The target is a sigma factor-like helix-turn-helix DNA-binding protein from Catenibacterium, or possibly one domain of it. Its site is a mostly helical patch mixing hydrophobic and charged side chains.

Target: MTTDEVREYLKSYKIYKDRIEYIDNKVLNVHSIQYNKVIGRTSEPKSQNDYIMMKEECKKEMENIRNTINRVTTLKYRMALYYRYVDGLTEYDIADIMGMALRTIQRYEYKGIEELANILE

Starting nanobody: QVQLVESGGGLVQPGGSLRLSCVDSRSLSGYTLPNWYRQAPGKERELVAALELDGEPNYADSVKGRFTISRDNAKNTVYLQMRDLKPEDTAVYYCNLYDKRLRILYPWGQGTQVTVSS

In silico complex, binder last:
């Protein structure tokens, strides 16, 4: 894979996480409104099952991304990617945590992505 | 706000074990990212172990299989269990905490000395 393709793959972690949060809010919001408003209207087990299945798919993809990052052998590169893509920290926060300059954190991220690009060919 | 105290260091023979503790005077949360670092004389501080928000531990290759990071939220404590200690593990060990929700790094404690020698 190219480094750009790896970067986009790692970015998808947040997309899946946000999708789970949307599903949780939509199911809660829809269920709450429909129950209060309509007497005798059946709740949709099929619609609820669709949301459950979608969440499980998101969780599986998030696990795959974490396992991919775990293939980075150098701890400081691996942790920079975890902080950035799994924990959702800004590069500034990562620089503070690791006690490094911002450019150093950006280099760690690039080195970690480069390792993955070579592995994931 | 966060008062970090590292403890549990000491003098130990090669092959020995120690458990380091990092105590937070406030409550640990699911948003807290604990890290253990060490600094040997004349060397730069290096990351040794980290615990992610999802509970996934990460270790430097030099300590993998010998060191275990863990947390006990009931005691507001992060641990570093060290087994099969070697002379090259001799260092001052430090803990820091990053609270992701507040976006605050709580500074390094004073450290605890680990010395491995016969």
């Amino acid at each position: 894979m190219t480094t750009d393709e790896v970067r986009e793959y790692l970015k998808s972690y947040k997309i899946y996480k946000d999708r789970i949060e949307y599903i949780d809010n939509k199911v809660l919001n829809v269920h709450s409104i429909q129950y209060n408003k309509v007497i005798g209207r059946t709740s949709e087990p099929k619609s609820q099952n669709d949301y459950i299945m979608m969440k499980e798919e998101c969780k599986k993809e998030m696990e795959n991304i974490r396992n991919t990052i775990n293939r980075v052998t150098t701890l400081k590169y691996r942790m920079a990617l975890y902080y950035r893509y799994v924990d959702g920290l800004t590069e500034y926060d990562i620089a503070d945590i690791m006690g490094m300059a911002l450019r150093t954190i950006q280099r760690y991220e690039y080195k970690g992505i480069e390792e993955l690009a070579n592995i994931l060919e | 706000q966060v008062q970090l105290v590292e403890s549990g260091g000491g003098l130990v023979q090669p092959g020995g074990s120690l458990r380091l503790s990092c105590v937070d005077s406030r409550s640990l949360s699911g948003y807290t990212l604990p890290n253990w670092y060490r600094q040997a004389p004349g060397k730069e501080r290096e990351l040794v172990a980290a615990l992610e928000l999802d509970g996934e531990p990460n270790y430097a290759d030099s300590v993998k299989g010998r060191f275990t990071i863990s947390r006990d939220n009931a005691k507001n404590t992060v641990y570093l269990q060290m087994r099969d200690l070697k002379p090259e593990d001799t260092a001052v060990y430090y803990c820091n905490l990053y609270d992701k929700r507040l976006r605050i790094l709580y500074p390094w404690g004073q450290g605890t000395q680990v010395t491995v020698s016969s």

Nothing here is measured in a lab: structures and outcomes alike are computed. Numbering is sequential along each chain rather than by an antibody scheme. Each round mutates the baseline, the best binder so far.

## Round 1

Q: Binder N35 hydrogen-bonds to target Y83, D54 pairs with target R66, and Y98 lies against target L89, D93 and I97. Tighter or looser binding after N35I, D54E and Y98K?

A: Looser, by prediction. No reliable pose emerges, so the cause is uncertain, though lysine may suit the hydrophobic neighbours poorly.

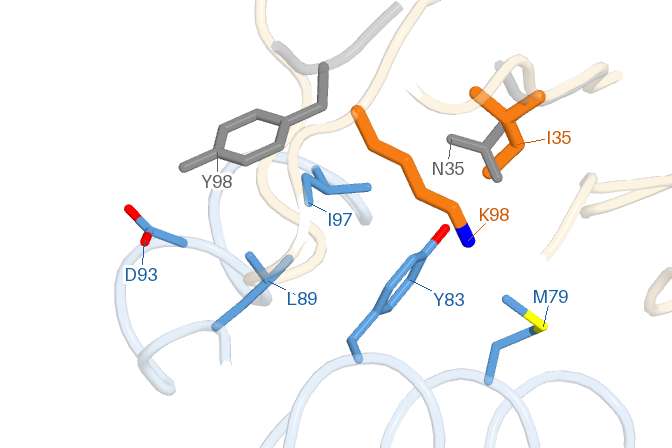
Y98K and N35I overlaid on the earlier pose near target Y83, L89 and I97, with old side chains gray, new ones orange and target residues blue. The close-ups each come from a single predicted structure, whose polar contacts are dashed; only those that persist from model to model count as bonds in the text.

## Round 2

Q: Binder L33 contacts target Y83, D87 and L89, Y59's backbone bonds to target R78, and R103 pairs with target D93. Will L33Y, Y59L and R103I gain or lose affinity?

A: The prediction is a loss. The pose is again unreliable, but isoleucine cannot replace a salt bridge.

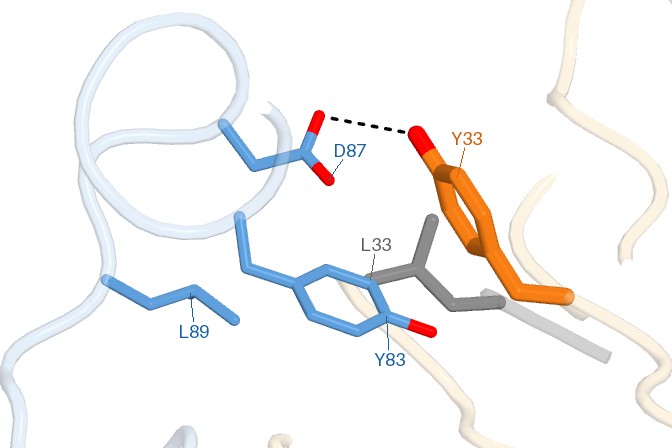
L33Y near target Y83, D87 and L89.

## Round 3

Q: Binder E52 rests on target Y82 near D87, K100 bonds to target D87's backbone near K17, and L105 grazes target D96 and I97. Does E52M, K100N and L105A bind more tightly than the baseline?

A: Yes, far more tightly by prediction, and all three carry forward. M52 contacts target Y82 and V86, A105 meets target D96, and N100 has no steady partner. Removing two like-charge repulsions plausibly helps.

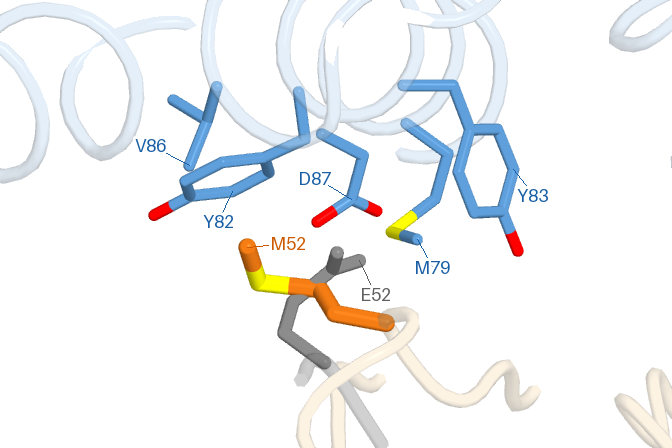
E52M near target Y82, V86 and D87.

## Round 4

Q: Binder A50 touches target M79, Y98 now rests on target D96 and I97, and R103 pairs with target D93. Tighter or looser after A50I, Y98R and R103N?

A: Predicted to be much looser, with no trustworthy pose. Crowding at binder position 50 or the missing salt bridge could contribute.

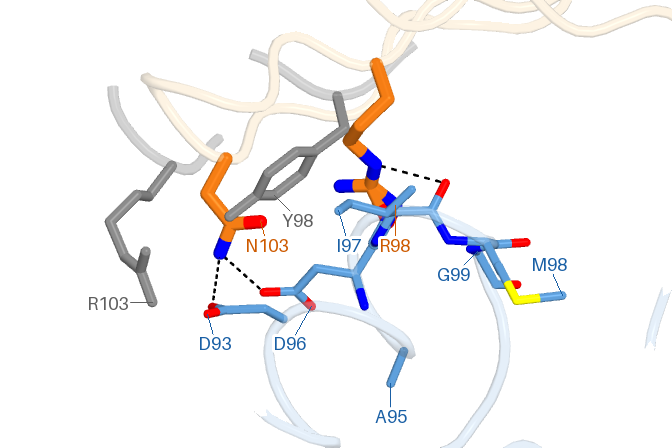
Y98R and R103N near target D93, D96 and I97.

## Round 5

Q: Binder L33 contacts target I97, L51's backbone bonds to target Y83, and M52 covers target Y82 and V86. Should L33S, L51V and M52L gain or lose affinity?

A: A large loss is predicted. S33 and V51 only brush the target, while L52 trades target V86 for M79. Thinner packing may be responsible.

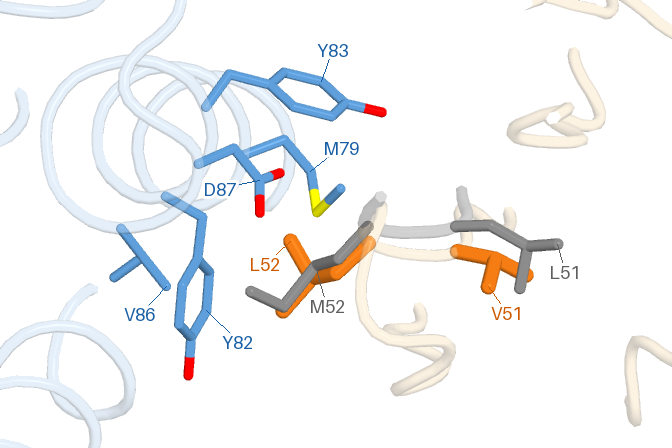
M52L and L51V near target M79, Y82, Y83 and V86.

## Round 6

Q: Binder Y31 has no steady partner, M52 covers target Y82 and V86, and A105 meets target D96. Does Y31I, M52L and A105L bind more tightly?

A: No; predicted binding is far weaker. Without a dependable pose, contacts cannot explain why.

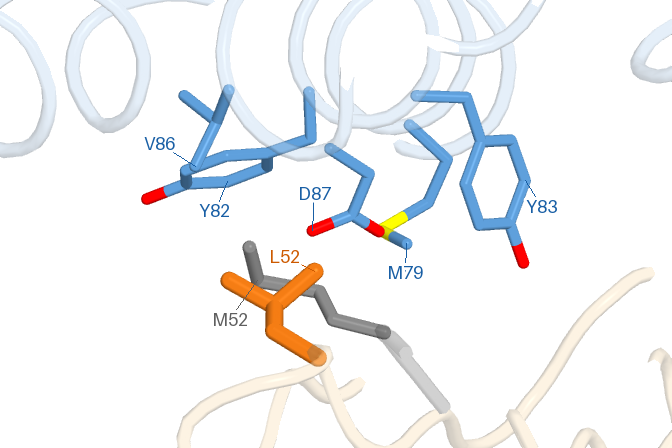
M52L near target Y82 and V86.

## Round 7

Q: Binder M52 covers target Y82 and V86, N58 bonds to target R78 beside L75 and M79, and Y98 rests on target D96 and I97. Tighter or looser after M52L, N58E and Y98W?

A: Much looser, the model says. E58 gains a salt bridge to target R78 and W98 reaches target D93, but three hydrogen bonds elsewhere disappear. Branched leucine may fit less well than flexible methionine.

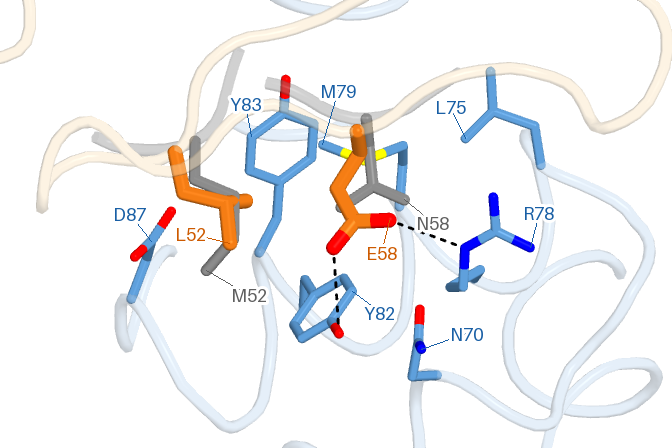
N58E and M52L near target R78, M79 and Y82.

## Round 8

Q: Binder N35 bonds to target Y83 and I97's backbone, M52 covers target Y82 and V86, and Y98 rests on target D96 and I97. Will N35T, M52H and Y98L gain or lose affinity?

A: Likely neither; predicted affinity holds and the baseline stays. T35 touches target I97, H52 bonds to target D87, and L98 contacts target L89, D93 and I97. These may offset the lost bonds.

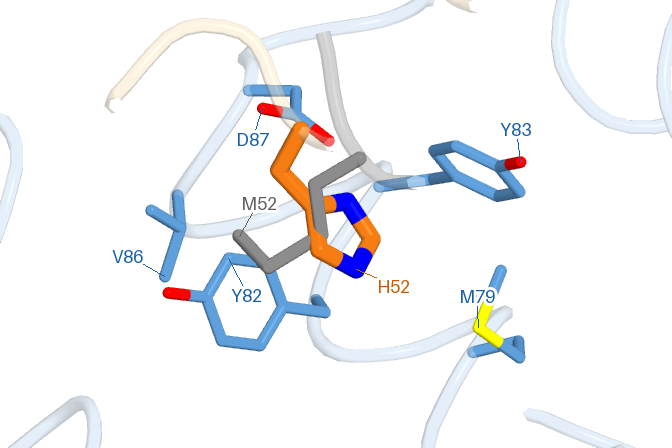
M52H near target Y82, Y83 and D87.

## Round 9

Q: Binder M52, Y98 and R103 still engage target Y82 and V86, D96 and I97, and D93, respectively. Does M52L, Y98F and R103Y bind more tightly?

A: No; modelled binding is much weaker. F98 keeps tyrosine's contacts, so suspicion falls on Y103 losing the salt bridge and L52 again fitting differently.

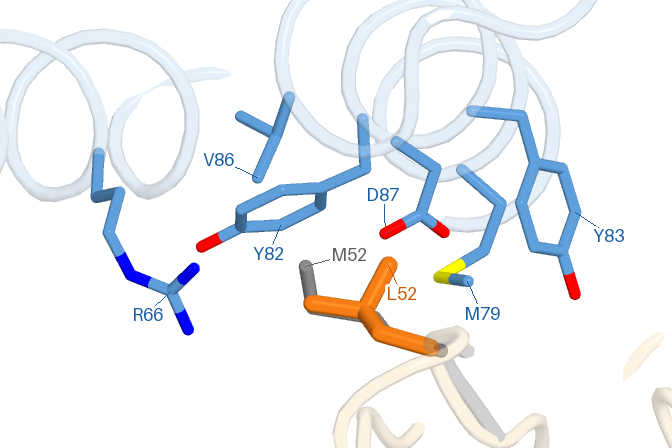
M52L near target M79, Y82 and Y83.

## Round 10

Q: Binder N35 bonds to target Y83 and I97, Y59's backbone to target R78, and Y98 rests on target D96 and I97. Tighter or looser after N35G, Y59W and Y98R?

A: Far looser in the prediction. The pose moves, G35 loses contact, and W59 keeps the backbone bond. R98 bonds to the backbone of target D96 and I97, perhaps a poor exchange for a ring's packing.

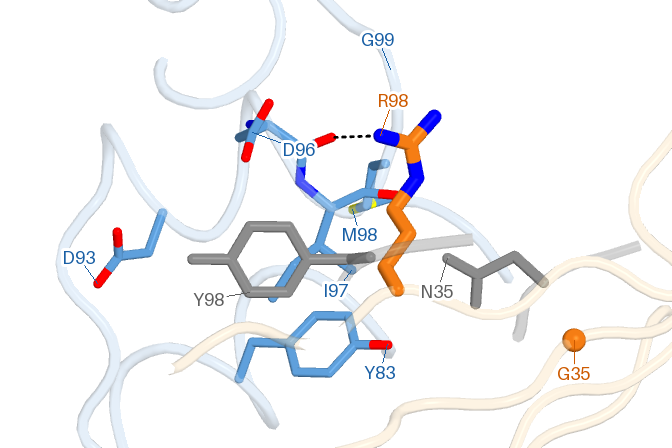
Y98R and N35G near target Y83, D96 and I97.

## Round 11

Q: Binder N35 bonds to target Y83 and I97, L51's backbone to target Y83, and A105 meets target D96. Should N35S, L51T and A105G gain or lose affinity?

A: A gain is predicted, and this becomes the baseline. The new residues make little contact, but the binder shifts, bringing M52 onto target R78 and M79, and L53 onto target Y82. Smaller side chains may permit this reseating.

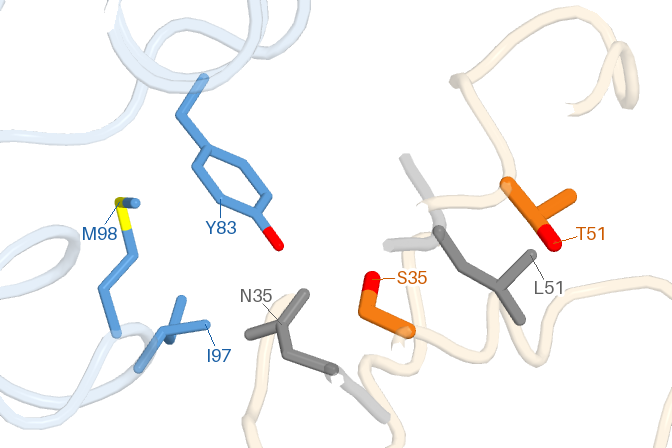
N35S and L51T near target Y83 and I97.

## Round 12

Q: Binder T51 grazes target M79, R103 now bonds to the backbone of target D87 and G88, and G105 grazes target I97. Does T51I, R103E and G105L bind more tightly?

A: No; expected binding is far weaker. In a shifted pose, I51 and L105 make only glancing contact, and E103 sits near target D93, which probably repels it.

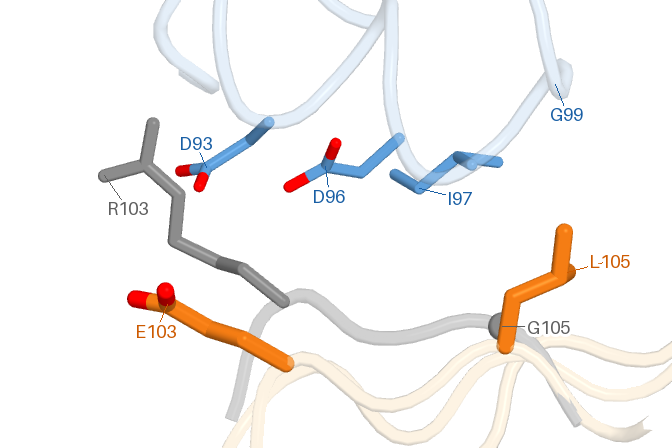
R103E and G105L near target D93, D96 and I97, with the old binder overlaid on the new pose.

## Round 13

Q: Binder Y98 now contacts target Y83, D87, L89 and I97, R103 bonds to target D87 and G88, and G105 grazes target I97. Tighter or looser after Y98W, R103K and G105A?

A: Tighter, by prediction, and all three are kept. The pose shifts: W98 spans target D93, D96 and I97, K103 pairs with D93, and A105 meets D96. The backbones of binder T51 and L53 gain bonds to target Y83 and D87. Tryptophan also appears in round 7, so its value probably depends on its company.

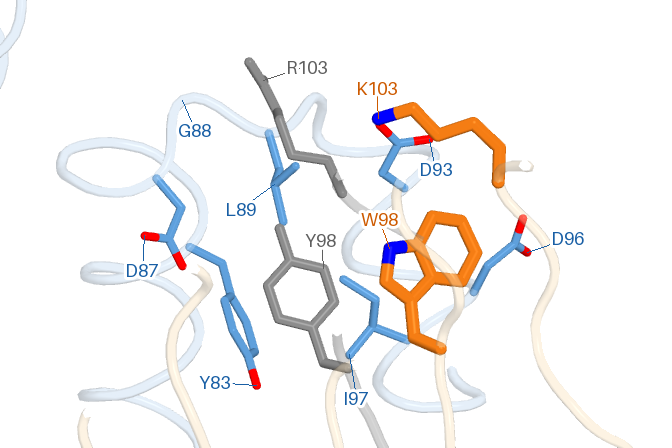
Y98W and R103K near target D93, D96 and I97.

## Round 14

Q: Binder L33 grazes target Y83, S35 has no steady partner, and T51's backbone bonds to target Y83. Will L33I, S35N and T51E gain or lose affinity?

A: A large loss is expected. I33 and N35 both engage target Y83, but E51 loses its bond there. Extra contacts may not repay that disturbance.

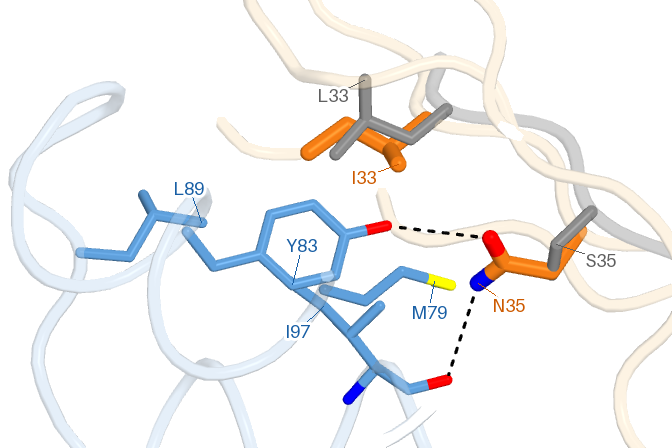
L33I and S35N near target Y83.

## Round 15

Q: Binder N58 bonds to target R78 and contacts L75 and M79, N100 grazes target L89, and A105 meets target D96. Does N58D, N100S and A105L bind more tightly?

A: No; computed binding is much weaker. D58 pairs with target R78 but leaves M79, S100 has no steady partner, and L105 adds target I97. Charge beside hydrophobic residues, or bulk at binder position 105, may be costly.

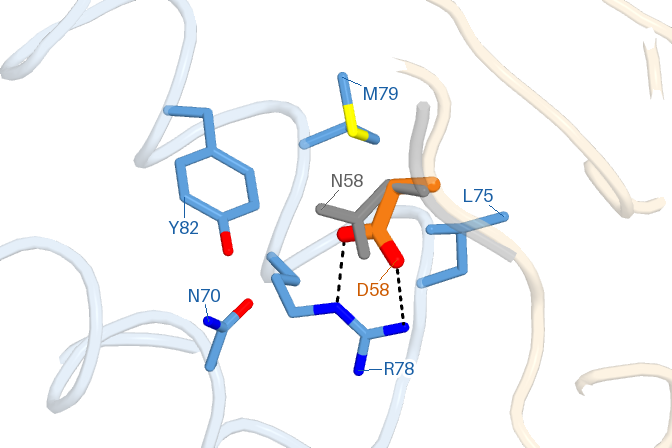
N58D near target L75, R78 and M79.

## Round 16

Q: Binder T51's backbone bonds to target Y83, M52 covers target Y82 and V86, and L53 holds target D87. Tighter or looser after T51L, M52A and L53V?

A: Much looser, as modelled. V53 preserves its contacts, but L51 loses its bond and A52 keeps only target Y82, probably leaving the patch underfilled.

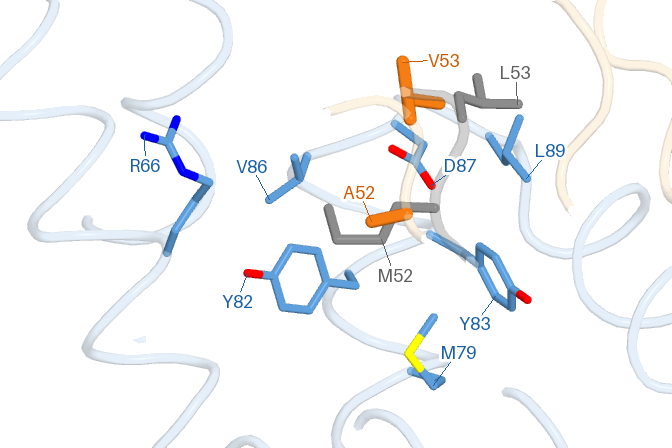
M52A and L53V near target Y82, V86 and D87.

## Round 17

Q: Binder Y59's backbone bonds to target R78, N96 grazes target I97, and N100 grazes target L89. Should Y59I, N96Y and N100G gain or lose affinity?

A: The prediction is a large loss. I59 keeps its bond, G100 has no steady partner, and Y96 bonds to target D96's backbone. Binder W98 loses target D93 and A105 loses target D96, suggesting that the new ring displaces its neighbours.

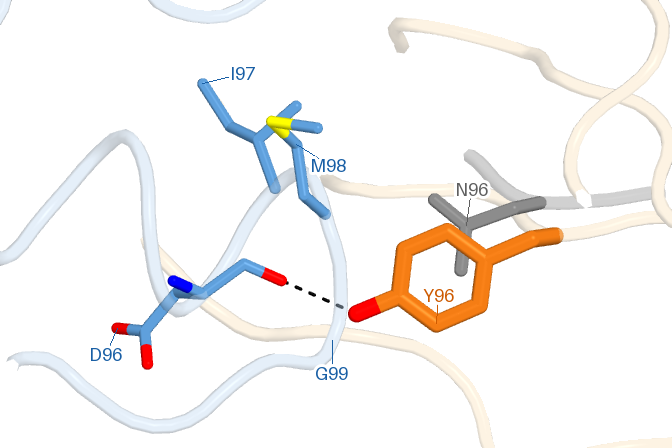
N96Y near target D96 and I97.

## What the target wants

The best design comes from round 13 and carries N35S, L51T, E52M, Y98W, K100N, R103K and L105A. It has a confidently modelled interface and is predicted to bind far better than the start.

Final nanobody: QVQLVESGGGLVQPGGSLRLSCVDSRSLSGYTLPSWYRQAPGKERELVAATMLDGEPNYADSVKGRFTISRDNAKNTVYLQMRDLKPEDTAVYYCNLWDNRLKIAYPWGQGTQVTVSS

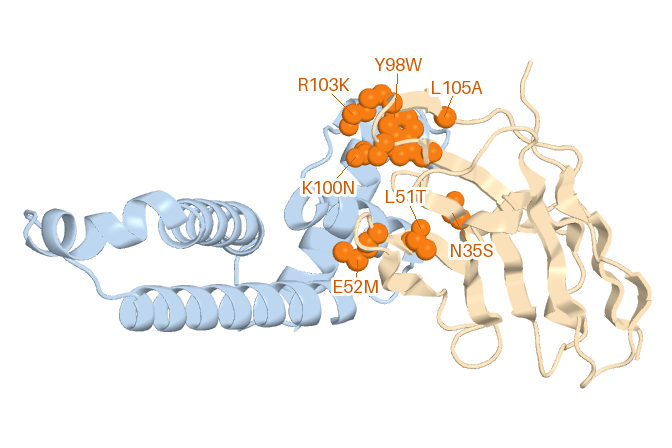
The final complex, with the target pale blue, the binder pale orange and changed side chains as orange spheres.

Because mutations always come in threes, individual preferences remain inferences. The predictions favor hydrophobic cover for target L75 and M79, supplied by binder L47, A50 and A60, with neutral N58 bonding to target R78. Target Y82 and V86 suit methionine at binder position 52, though histidine appears tolerable. The backbones of binder T51, L53 and Y59 anchor target Y83, D87 and R78.

Around target D93, D96 and I97, the predictions favor a large, uncharged residue at binder position 98, a positive charge at 103 and a small residue at 105. Serine works at 35 without steady contact.

They disfavor leucine or alanine at binder position 52, acids at 51, 58 or 103, positive charge at 98 and leucine at 105. A new salt bridge or hydrogen bond is no guarantee of better predicted binding when the surrounding fit changes.